Shaping a nanobody against a bacterial DUF302 protein

How does a binder cover a surface where greasy side chains sit among charges and polar backbone groups? Burying hydrocarbon is generally favorable, but each polar group taken out of water needs a new partner. That is the problem posed by this site on a bacterial DUF302 domain-containing protein, made up of helices, strands and their adjoining loops.

Target sequence: MKCGLKKKVTLPFAQSIANIKKELSNEGFLVLTEFNMRAILKDALGVEFESYILLGVLNPAFTHRILISQKEAGIFLPIQIAIYEEFGEIWVCSELASDSMGGAENPQLADIAAEMDISIGRAMERV

Starting nanobody: QVQLVESGGGSVQPGGSLRLSCVVSGYTSSINEMGWFRQVPGKGLEWVSGIYTGNGKTYYADSVKGRFTISQDNAKNTVYLQMNSLKPEDTAMYYCAAFSFDSPFIALEEYWGKGTQVTVSS

This is the structural model for those sequences.
């Protein structure tokens, strides 16, 4: 499985996340969920893992349009963005709305998903 | 209760130097990163420099590399930003930030200072 957008960032881990949240906010996205997978795995299993944070992000304007177009599409929200360390590098990996909603029998939903992908792409470019 | 207090801002001519300090109090045992951000009125927040507090590894934005140096004094819970060869475009409000990520239910704890003004002008 491949994430839709993947980018290497050159800031410290937590500072990269602060910057990503700012750029997402500039595009109208709210960060609704934040999971520290390293801390969860250490607490639950006692294992060490590299730094890994998963963000769930949601743009209310796009969400309203999505749910009016097709209510069950809400199952694909919020959009997941992972920030993680791998071999000393920090990566940002975002899913695309079009991967879940873009090929559907609903052209309105597919168009909204494409617009949302462009908005996420702008935030990712500025990270 | 965690507090970050910046100091060392001021006015300086182009080519001059300033040293910013940031003292962290009230929560110091699990701060993982500290960094400096800056903001010019009407523009977004810009990352300047960062340090991992555990191993001391430092990072710099391209715009300041070679001119600015971040350092820490863990005994004093203090982070410094030595700013040399200052330019008018370095004029901004400078904020210190500290980050902790020890909680599985709060992905990132962020603490921000109130800022210290740096002005570089003739």
């Amino acid at each position: 499985m491949k994430c839709g957008l993947k980018k290497k960032v050159t800031l410290p881990f937590a500072q990269s996340i602060a910057n990503i949240k700012k750029e997402l906010s500039n595009e109208g996205f709210l960060v609704l969920t934040e999971f520290n997978m390293r801390a969860i795995l250490k607490d639950a299993l006692g294992v060490e893992f590299e730094s890994y944070i998963l963000l769930g992000v949601l743009n209310p304007a796009f969400t309203h349009r999505i749910l009016i177009s097709q209510k069950e599409a809400g199952i694909f929200l919020p959009i997941q963005i992972a920030i993680y360390e791998e071999f000393g590098e920090i990566w940002v990996c975002s899913e695309l709305a079009s991967d879940s909603m873009g090929g559907a029998e609903n052209p309105q939903l597919a168009d909204i998903a494409a617009e949302m992908d462009i908005s996420i792409g702008r935030a990712m470019e500025r990270v | 209760q965690v507090q970050l207090v910046e100091s060392g801002g001021g006015s300086v001519q182009p080519g001059g130097s300033l040293r910013l300090s940031c003292v962290v109090s009230g929560y110091t045992s699990s701060i993982n990163e500290m960094g400096w951000f800056r903001q010019v009125p009407g523009k977004g927040l810009e990352w300047v420099s960062g340090i991992y507090t555990g191993n001391g590894k430092t990072y710099y934005a391209d715009s300041v590399k070679g001119r600015f140096t971040i350092s820490q004094d863990n005994a004093k819970n203090t982070v410094y930003l030595q700013m040399n060869s200052l330019k008018p475009e370095d004029t901004a409000m400078y904020y210190c930030a500290a980050f902790s990520f020890d909680s599985p239910f709060i992905a990132l704890e962020e603490y921000w200072g109130k800022g210290t003004q740096v002005t570089v002008s003739s």

Every structure here is a computer model and every binding outcome a prediction, with nothing measured. Residues are numbered sequentially along each chain, not by an antibody scheme. All mutations are in the binder, whose variable loops are CDR1, CDR2 and CDR3, and each round starts from, and is compared with, the best design so far.

Does Ile106Lys, in CDR3, tend to improve or spoil predicted binding? It tends to improve it, and the mutation is kept. Neither isoleucine nor lysine has a lasting contact with the target, but the backbone of nearby binder Leu108 gains a hydrogen bond to target Glu34. Lysine may simply suit a position left facing water.

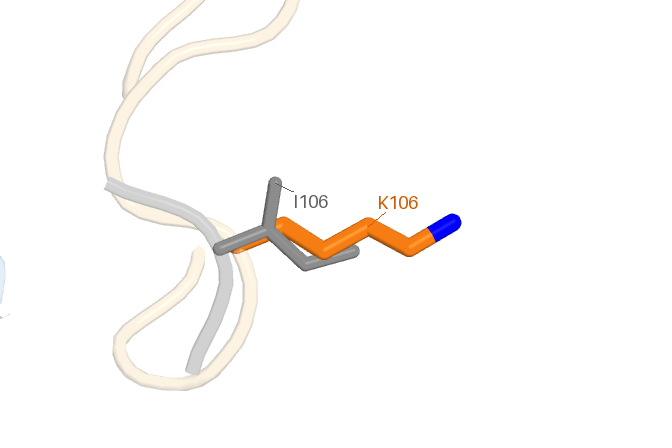
Ile106Lys, with the old side chain gray and the new one orange; target residues, blue in other close-ups, are too distant to draw. In every panel, a dashed line is a polar contact in that particular model; the text follows the consensus of the predictions, so the two can differ.

Do Glu33Met in CDR1 and Ala107Arg in CDR3 strengthen binding? No, predicted binding gets far weaker. Binder Glu33 had hydrogen-bonded to the backbone of target Phe13, Ala14 and Gln15, where a helix begins, while binder Ala107 lay against target Glu34 and Asn36. A carboxylate suits the free NH groups of a helix's first turn, and methionine is a poor substitute. That is a plausible cause, but the variant cannot be placed reliably on the target, and arginine may share the blame.

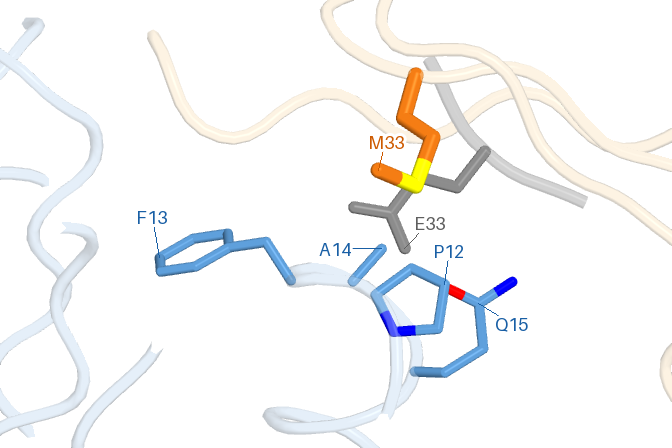
Glu33Met beside target Pro12, Phe13, Ala14 and Gln15.

Should Glu33Phe with Pro104Trp be considered a downgrade? Yes, a large one in the prediction, with no trustworthy bound arrangement. Phenylalanine cannot reproduce the glutamate's hydrogen bonds, and tryptophan adds bulk where the CDR3 proline only grazed target Ala39. Either could be responsible.

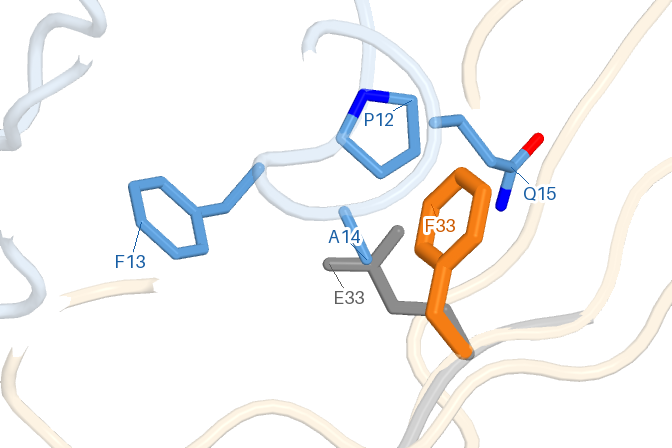
Glu33Phe laid onto the earlier design's pose, with target Pro12, Phe13, Ala14 and Gln15.

Is the CDR2 variant Tyr52His expected to bind worse? Yes, worse. The tyrosine rests on target Pro12 and hydrogen-bonds to the backbone of target Phe13, whereas histidine holds no consistent contact. Binder Trp112 also leaves target Lys22. The shorter side chain probably cannot reach as far as the tyrosine hydroxyl does.

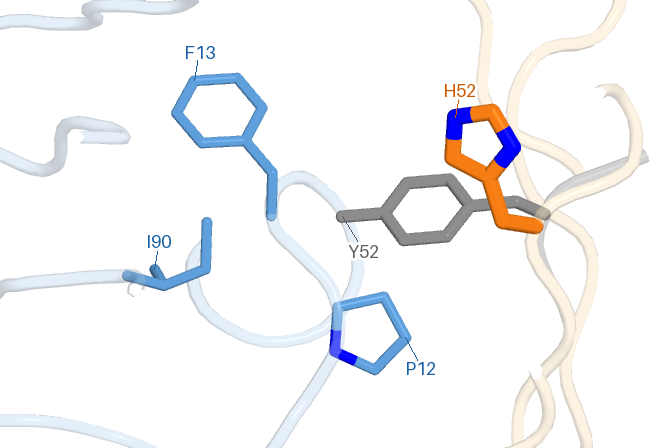
Tyr52His with target Pro12, Phe13 and Ile90.

In which direction do the CDR3 mutations Phe101Leu and Ser103Lys push predicted binding? Upward, and both are carried forward. Where phenylalanine touched target Phe13 and Ala14, leucine meets the hydrophobic group of Phe13, Ile17 and Ile53. The backbones of binder Lys103 and Pro104 now hydrogen-bond to target Asn36, and binder Phe105 settles against target Phe35. This closer fit seems to outweigh a lost salt bridge between binder Glu110 and target Lys21, though neither mutation can be credited alone.

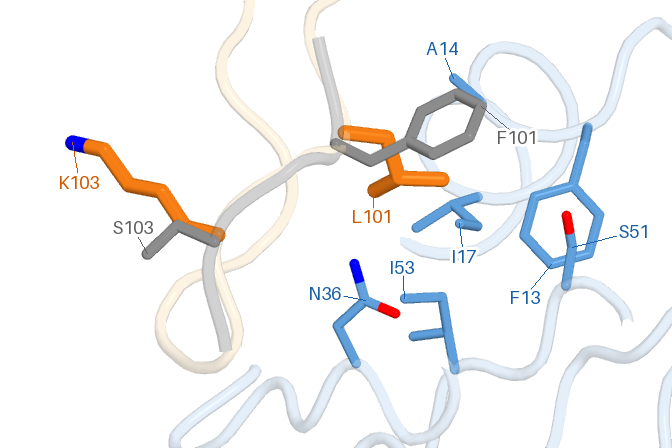
Phe101Leu and Ser103Lys among target Phe13, Ala14, Ile17, Asn36, Ser51 and Ile53.

Should Ile51Glu, Phe99Glu, Leu101Phe and Pro104Ser together count as a gain of binding? No, they bring a large predicted loss, and the model finds no dependable pose. Binder Phe99 had covered target Ala14, Gln15 and Ala18, a helix face with no positive charge to welcome glutamate. A second acid at position 51 or a loop loosened by losing proline could also hurt, while Leu101Phe restores the starting residue.

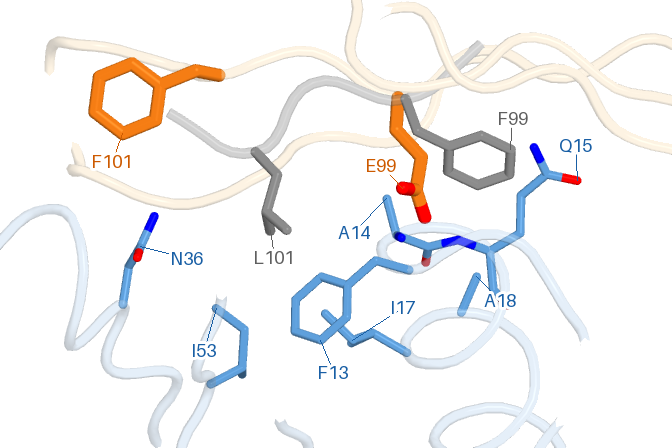
Leu101Phe and Phe99Glu laid onto the earlier design's pose, near target Phe13, Ala14, Gln15, Ile17 and Ala18.

Does Ala107Val tend to improve or spoil binding? It is predicted to spoil it badly. Valine keeps alanine's backbone hydrogen bond to target Glu34 and extends its packing from target Asn36 to Glu34, Phe35 and Ile53. However, binder Lys106 and Leu108 both lose their backbone hydrogen bonds to Glu34. The branched side chain probably wedges the loop off the strand, so touching more of the target need not help.

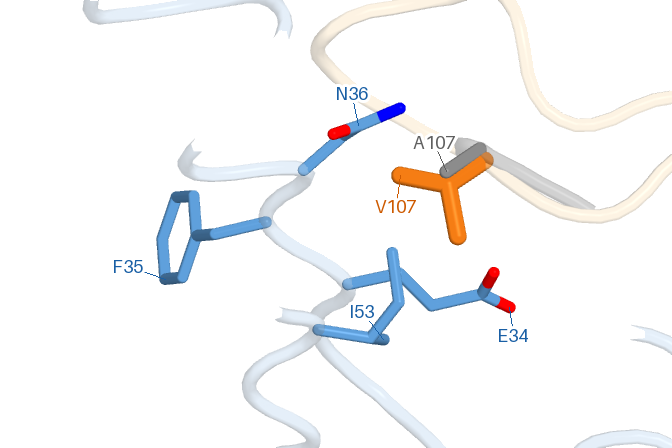
Ala107Val against target Glu34, Phe35, Asn36 and Ile53.

Do Ser100Asn and Leu108Tyr, both in CDR3, strengthen binding? No, computed binding gets weaker. Position 100 has no stable contact before or after. Tyrosine covers target Ala14, Ile17 and Ala18 as leucine did, but the backbone hydrogen bond to target Glu34 goes, and binder Leu101 slips off Ile17. The larger ring may crowd its neighbors, although an effect of asparagine on loop shape is not excluded.

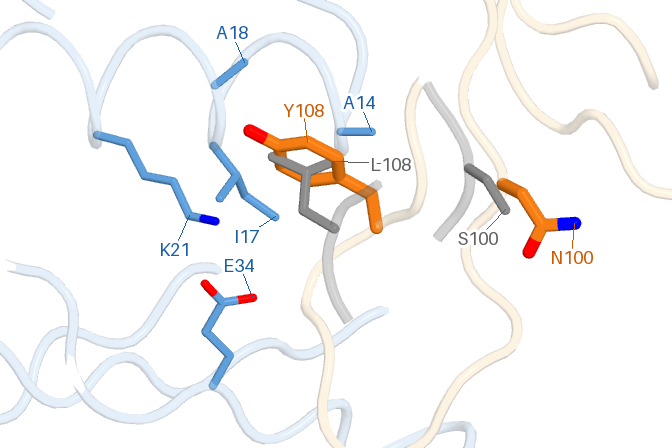
Leu108Tyr and Ser100Asn with target Ala14, Ile17, Ala18, Lys21 and Glu34.

Is the combination of Glu33Tyr, Gly35Asn, Tyr52Val and Phe99Tyr a downgrade? Yes, a steep predicted one. Binder Tyr33 still hydrogen-bonds to target Gln15, Val52 still touches target Pro12, and Tyr99 covers the same helix face, while Asn35 engages nothing steadily. Gone are the hydrogen bonds from positions 33 and 52 to the target backbone, and from the backbone of binder Met34 to Gln15. Packing apparently cannot stand in for them.

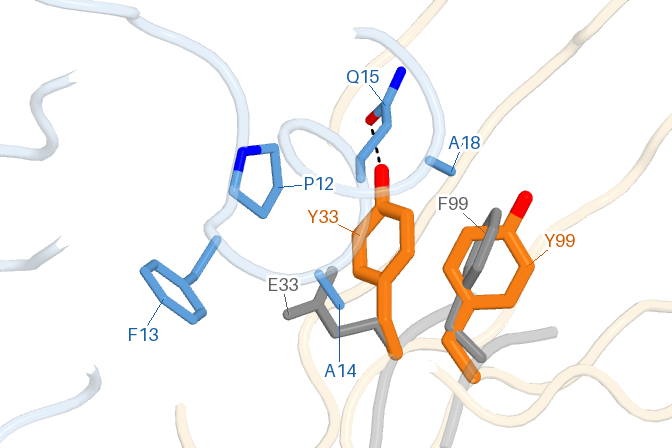
Glu33Tyr and Phe99Tyr with target Pro12, Phe13, Ala14, Gln15 and Ala18.

Is a variant with Asn32Arg in CDR1 and Ile51Ala in CDR2 going to bind worse? No, about equally in the model, and it is not adopted. Neither residue at position 32 holds on to the target, and alanine skims target Pro12 and Gln15 just as isoleucine did, which probably explains why so little changes.

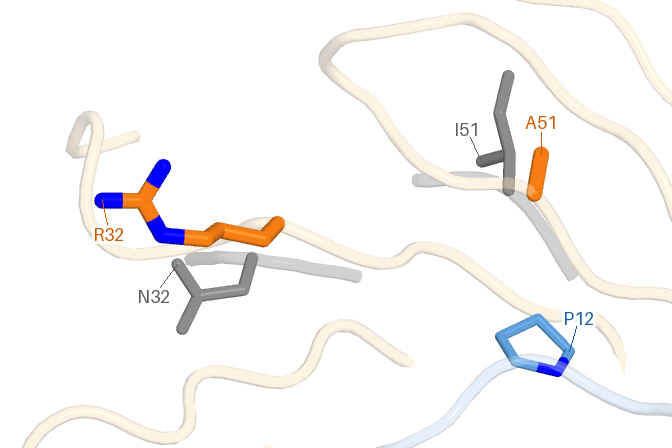
Ile51Ala and Asn32Arg with target Pro12.

Which way do Asn32Arg, Gly54Lys, Leu101Tyr and Leu108Tyr push predicted binding? Upward, and all four enter the best design so far. Binder Tyr101 trades target Ile17 and Ile53 for Ala14 and adds a backbone hydrogen bond to target Arg38, which also gains a salt bridge with binder Asp102. Binder Tyr108 loses the backbone bond to target Glu34 but extends along the helix to Lys21. Binder Lys54 finds no lasting partner, and Arg32 sits near the like charge of Arg38, normally a cost. The new bonds to Arg38 may drive the gain, but no mutation is isolated. Since Leu108Tyr also appeared in a losing pair, its value may depend on its neighbors.

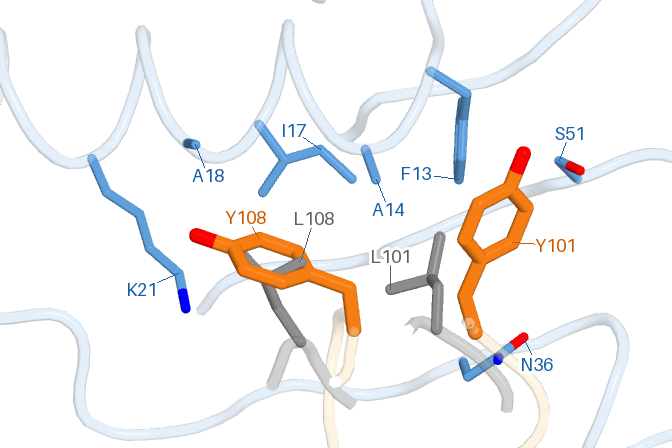
Leu101Tyr and Leu108Tyr with target Phe13, Ala14, Ile17, Ala18, Lys21 and Asn36.

Should Gly50Phe in CDR2 with Phe105His in CDR3 be considered a gain-of-binding variant? No, modelled binding falls sharply. Histidine keeps the contact with target Phe35. The new ring at position 50 presses on target Pro12 and Gln15, which glycine hardly reached, and binder Glu33 loses its packing on target Pro12 and Phe13 and its bond to the Phe13 backbone. Bulk here plausibly displaces the glutamate, though histidine may contribute to the loss.

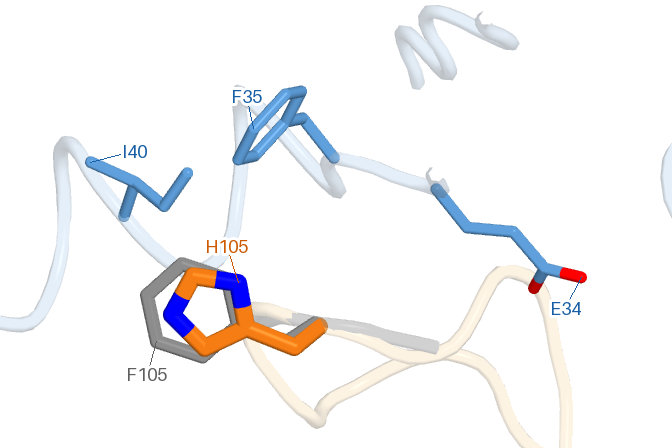
Phe105His with target Glu34, Phe35 and Ile40.

Do the CDR2 mutations Ile51Ala and Asn55Ser tend to improve or spoil predicted binding? They seem to do neither, and are left behind. Position 51 stays at the fringe of target Pro12 and Gln15, position 55 has no steady partner either way, and the other contacts are unchanged.

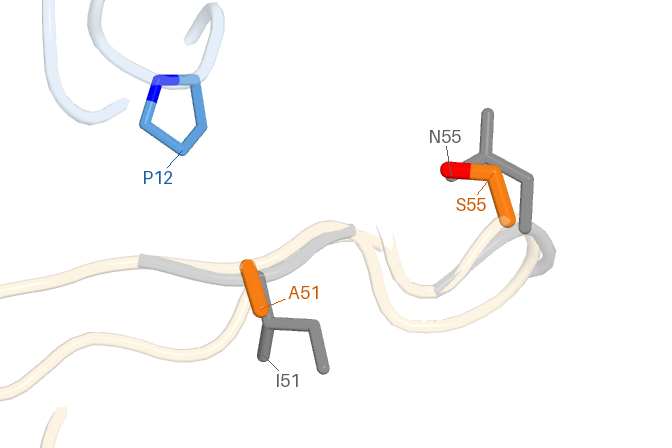
Ile51Ala and Asn55Ser with target Pro12.

Do Tyr52His and Phe99Met strengthen binding? No, it is predicted to become much weaker. Histidine abandons target Pro12 and Phe13 for a hydrogen bond to target Glu85, and methionine keeps target Ala14 but lets go of Gln15. Binder Glu33 and Met34 also lose their hydrogen bonds to Gln15. The new bond appears to be poor compensation for a disturbed hold on the helix.

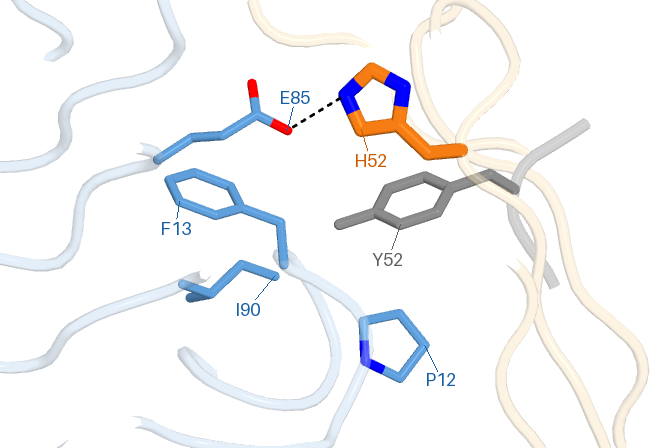
Tyr52His with target Pro12, Phe13, Glu85 and Ile90.

Would Arg32Phe, Tyr59Asn, Tyr101His and Tyr108Glu amount to a downgrade? Yes, a severe predicted one, leaving no credible complex to inspect. The replaced tyrosines had covered much of the site: binder Tyr59 lay on target Thr10, Leu11 and Pro12, and binder Tyr101 and Tyr108 on the following helix. Smaller polar residues probably forfeit that packing, whatever is gained by easing the repulsion near target Arg38.

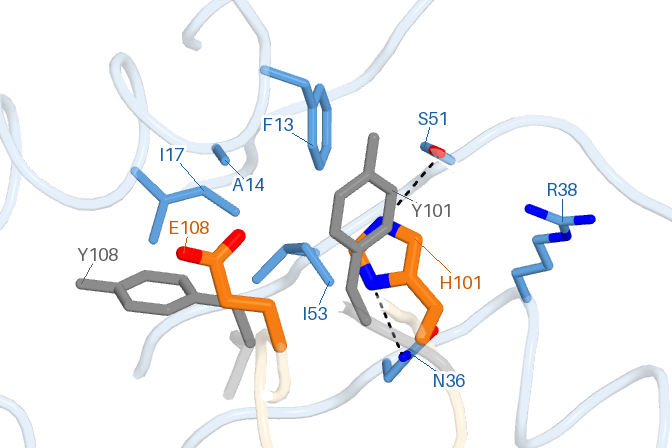
Tyr101His and Tyr108Glu with target Phe13, Ala14, Ile17, Asn36 and Arg38.

Is the CDR1 variant Gly35Ser expected to bind worse? Yes, worse. Glycine only brushes target Gln15, and serine makes no firm contact, yet binder Glu33 and Met34 lose hydrogen bonds to the Gln15 side chain. Even a small addition here seems to upset the seating of that glutamine.

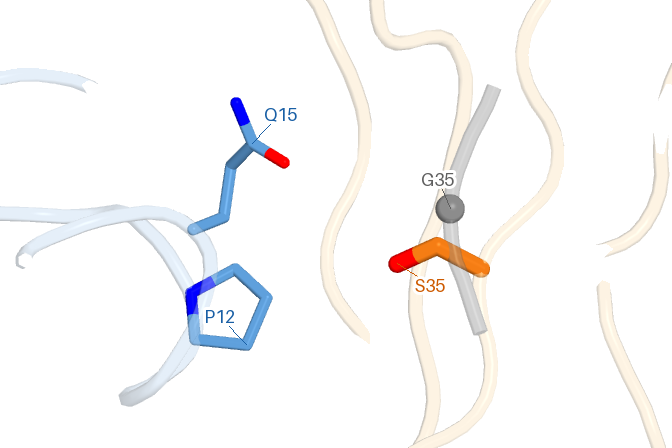
Gly35Ser with target Pro12 and Gln15.

In which direction do Gly50Thr and Tyr52Leu push computed binding? Far downward. Threonine leans on target Pro12, but leucine scarcely reaches it and has no hydroxyl for the target Phe13 backbone. Binder Glu33 and Met34 again lose their hydrogen bonds to target Gln15. Crowding at position 50 and the missing tyrosine may both matter.

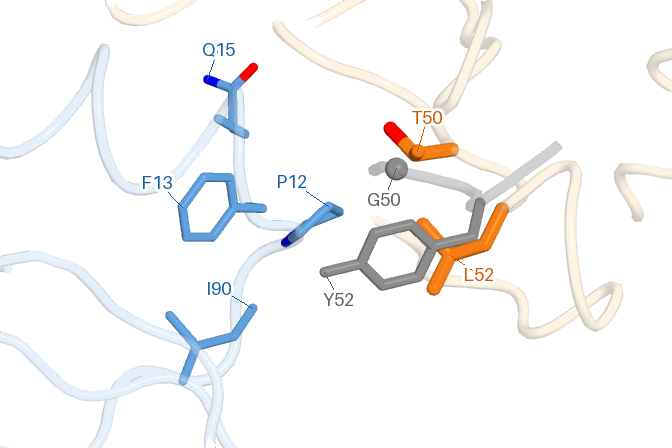
Tyr52Leu and Gly50Thr with target Pro12, Phe13, Gln15 and Ile90.

Which design comes out best overall? It is the one from round eleven, which differs from the start by Asn32Arg, Gly54Lys, Phe101Tyr, Ser103Lys, Ile106Lys and Leu108Tyr. It is predicted to bind far better than the starting nanobody, and its interface is modelled with confidence.

Final sequence: QVQLVESGGGSVQPGGSLRLSCVVSGYTSSIREMGWFRQVPGKGLEWVSGIYTKNGKTYYADSVKGRFTISQDNAKNTVYLQMNSLKPEDTAMYYCAAFSYDKPFKAYEEYWGKGTQVTVSS

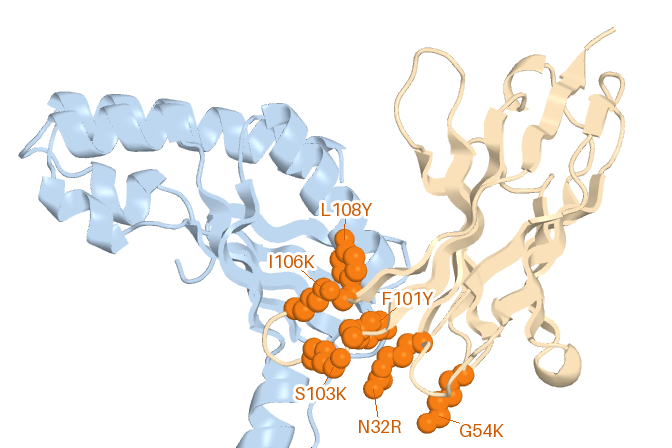
The whole final complex, with the target pale blue, the binder pale orange and side chains that differ from the start as orange spheres.

What does this target want from a binder? The predictions favor a precise polar fit around target Pro12 to Gln15. On the binder, that means a carboxylate at position 33 to cap the helix, a tyrosine at 52 to reach the target backbone, and the Met34 backbone and Trp47 placed to hydrogen-bond with target Gln15. Aromatic residues at binder positions 59, 99, 101 and 108 cover the surrounding loop and helix face, with leucine also workable at the last two.

The predictions also favor a CDR3 backbone lying close along target Glu34 to Asn36, with a small alanine at binder position 107, binder Phe105 against target Phe35, and binder Asp102 paired with target Arg38. Binder positions 32, 51, 54 and 55 tolerate the changes seen in the neutral or improved designs, and lysine suits 103 and 106. The models argue against replacing binder Glu33 or Tyr52, enlarging binder Gly35, Gly50 or Ala107, and putting acids at 99 or 108, though only the warnings for 35, 52 and 107 rest on single mutations. Above all, they disfavor extra packing that disrupts the hydrogen bonds at the start of the target helix.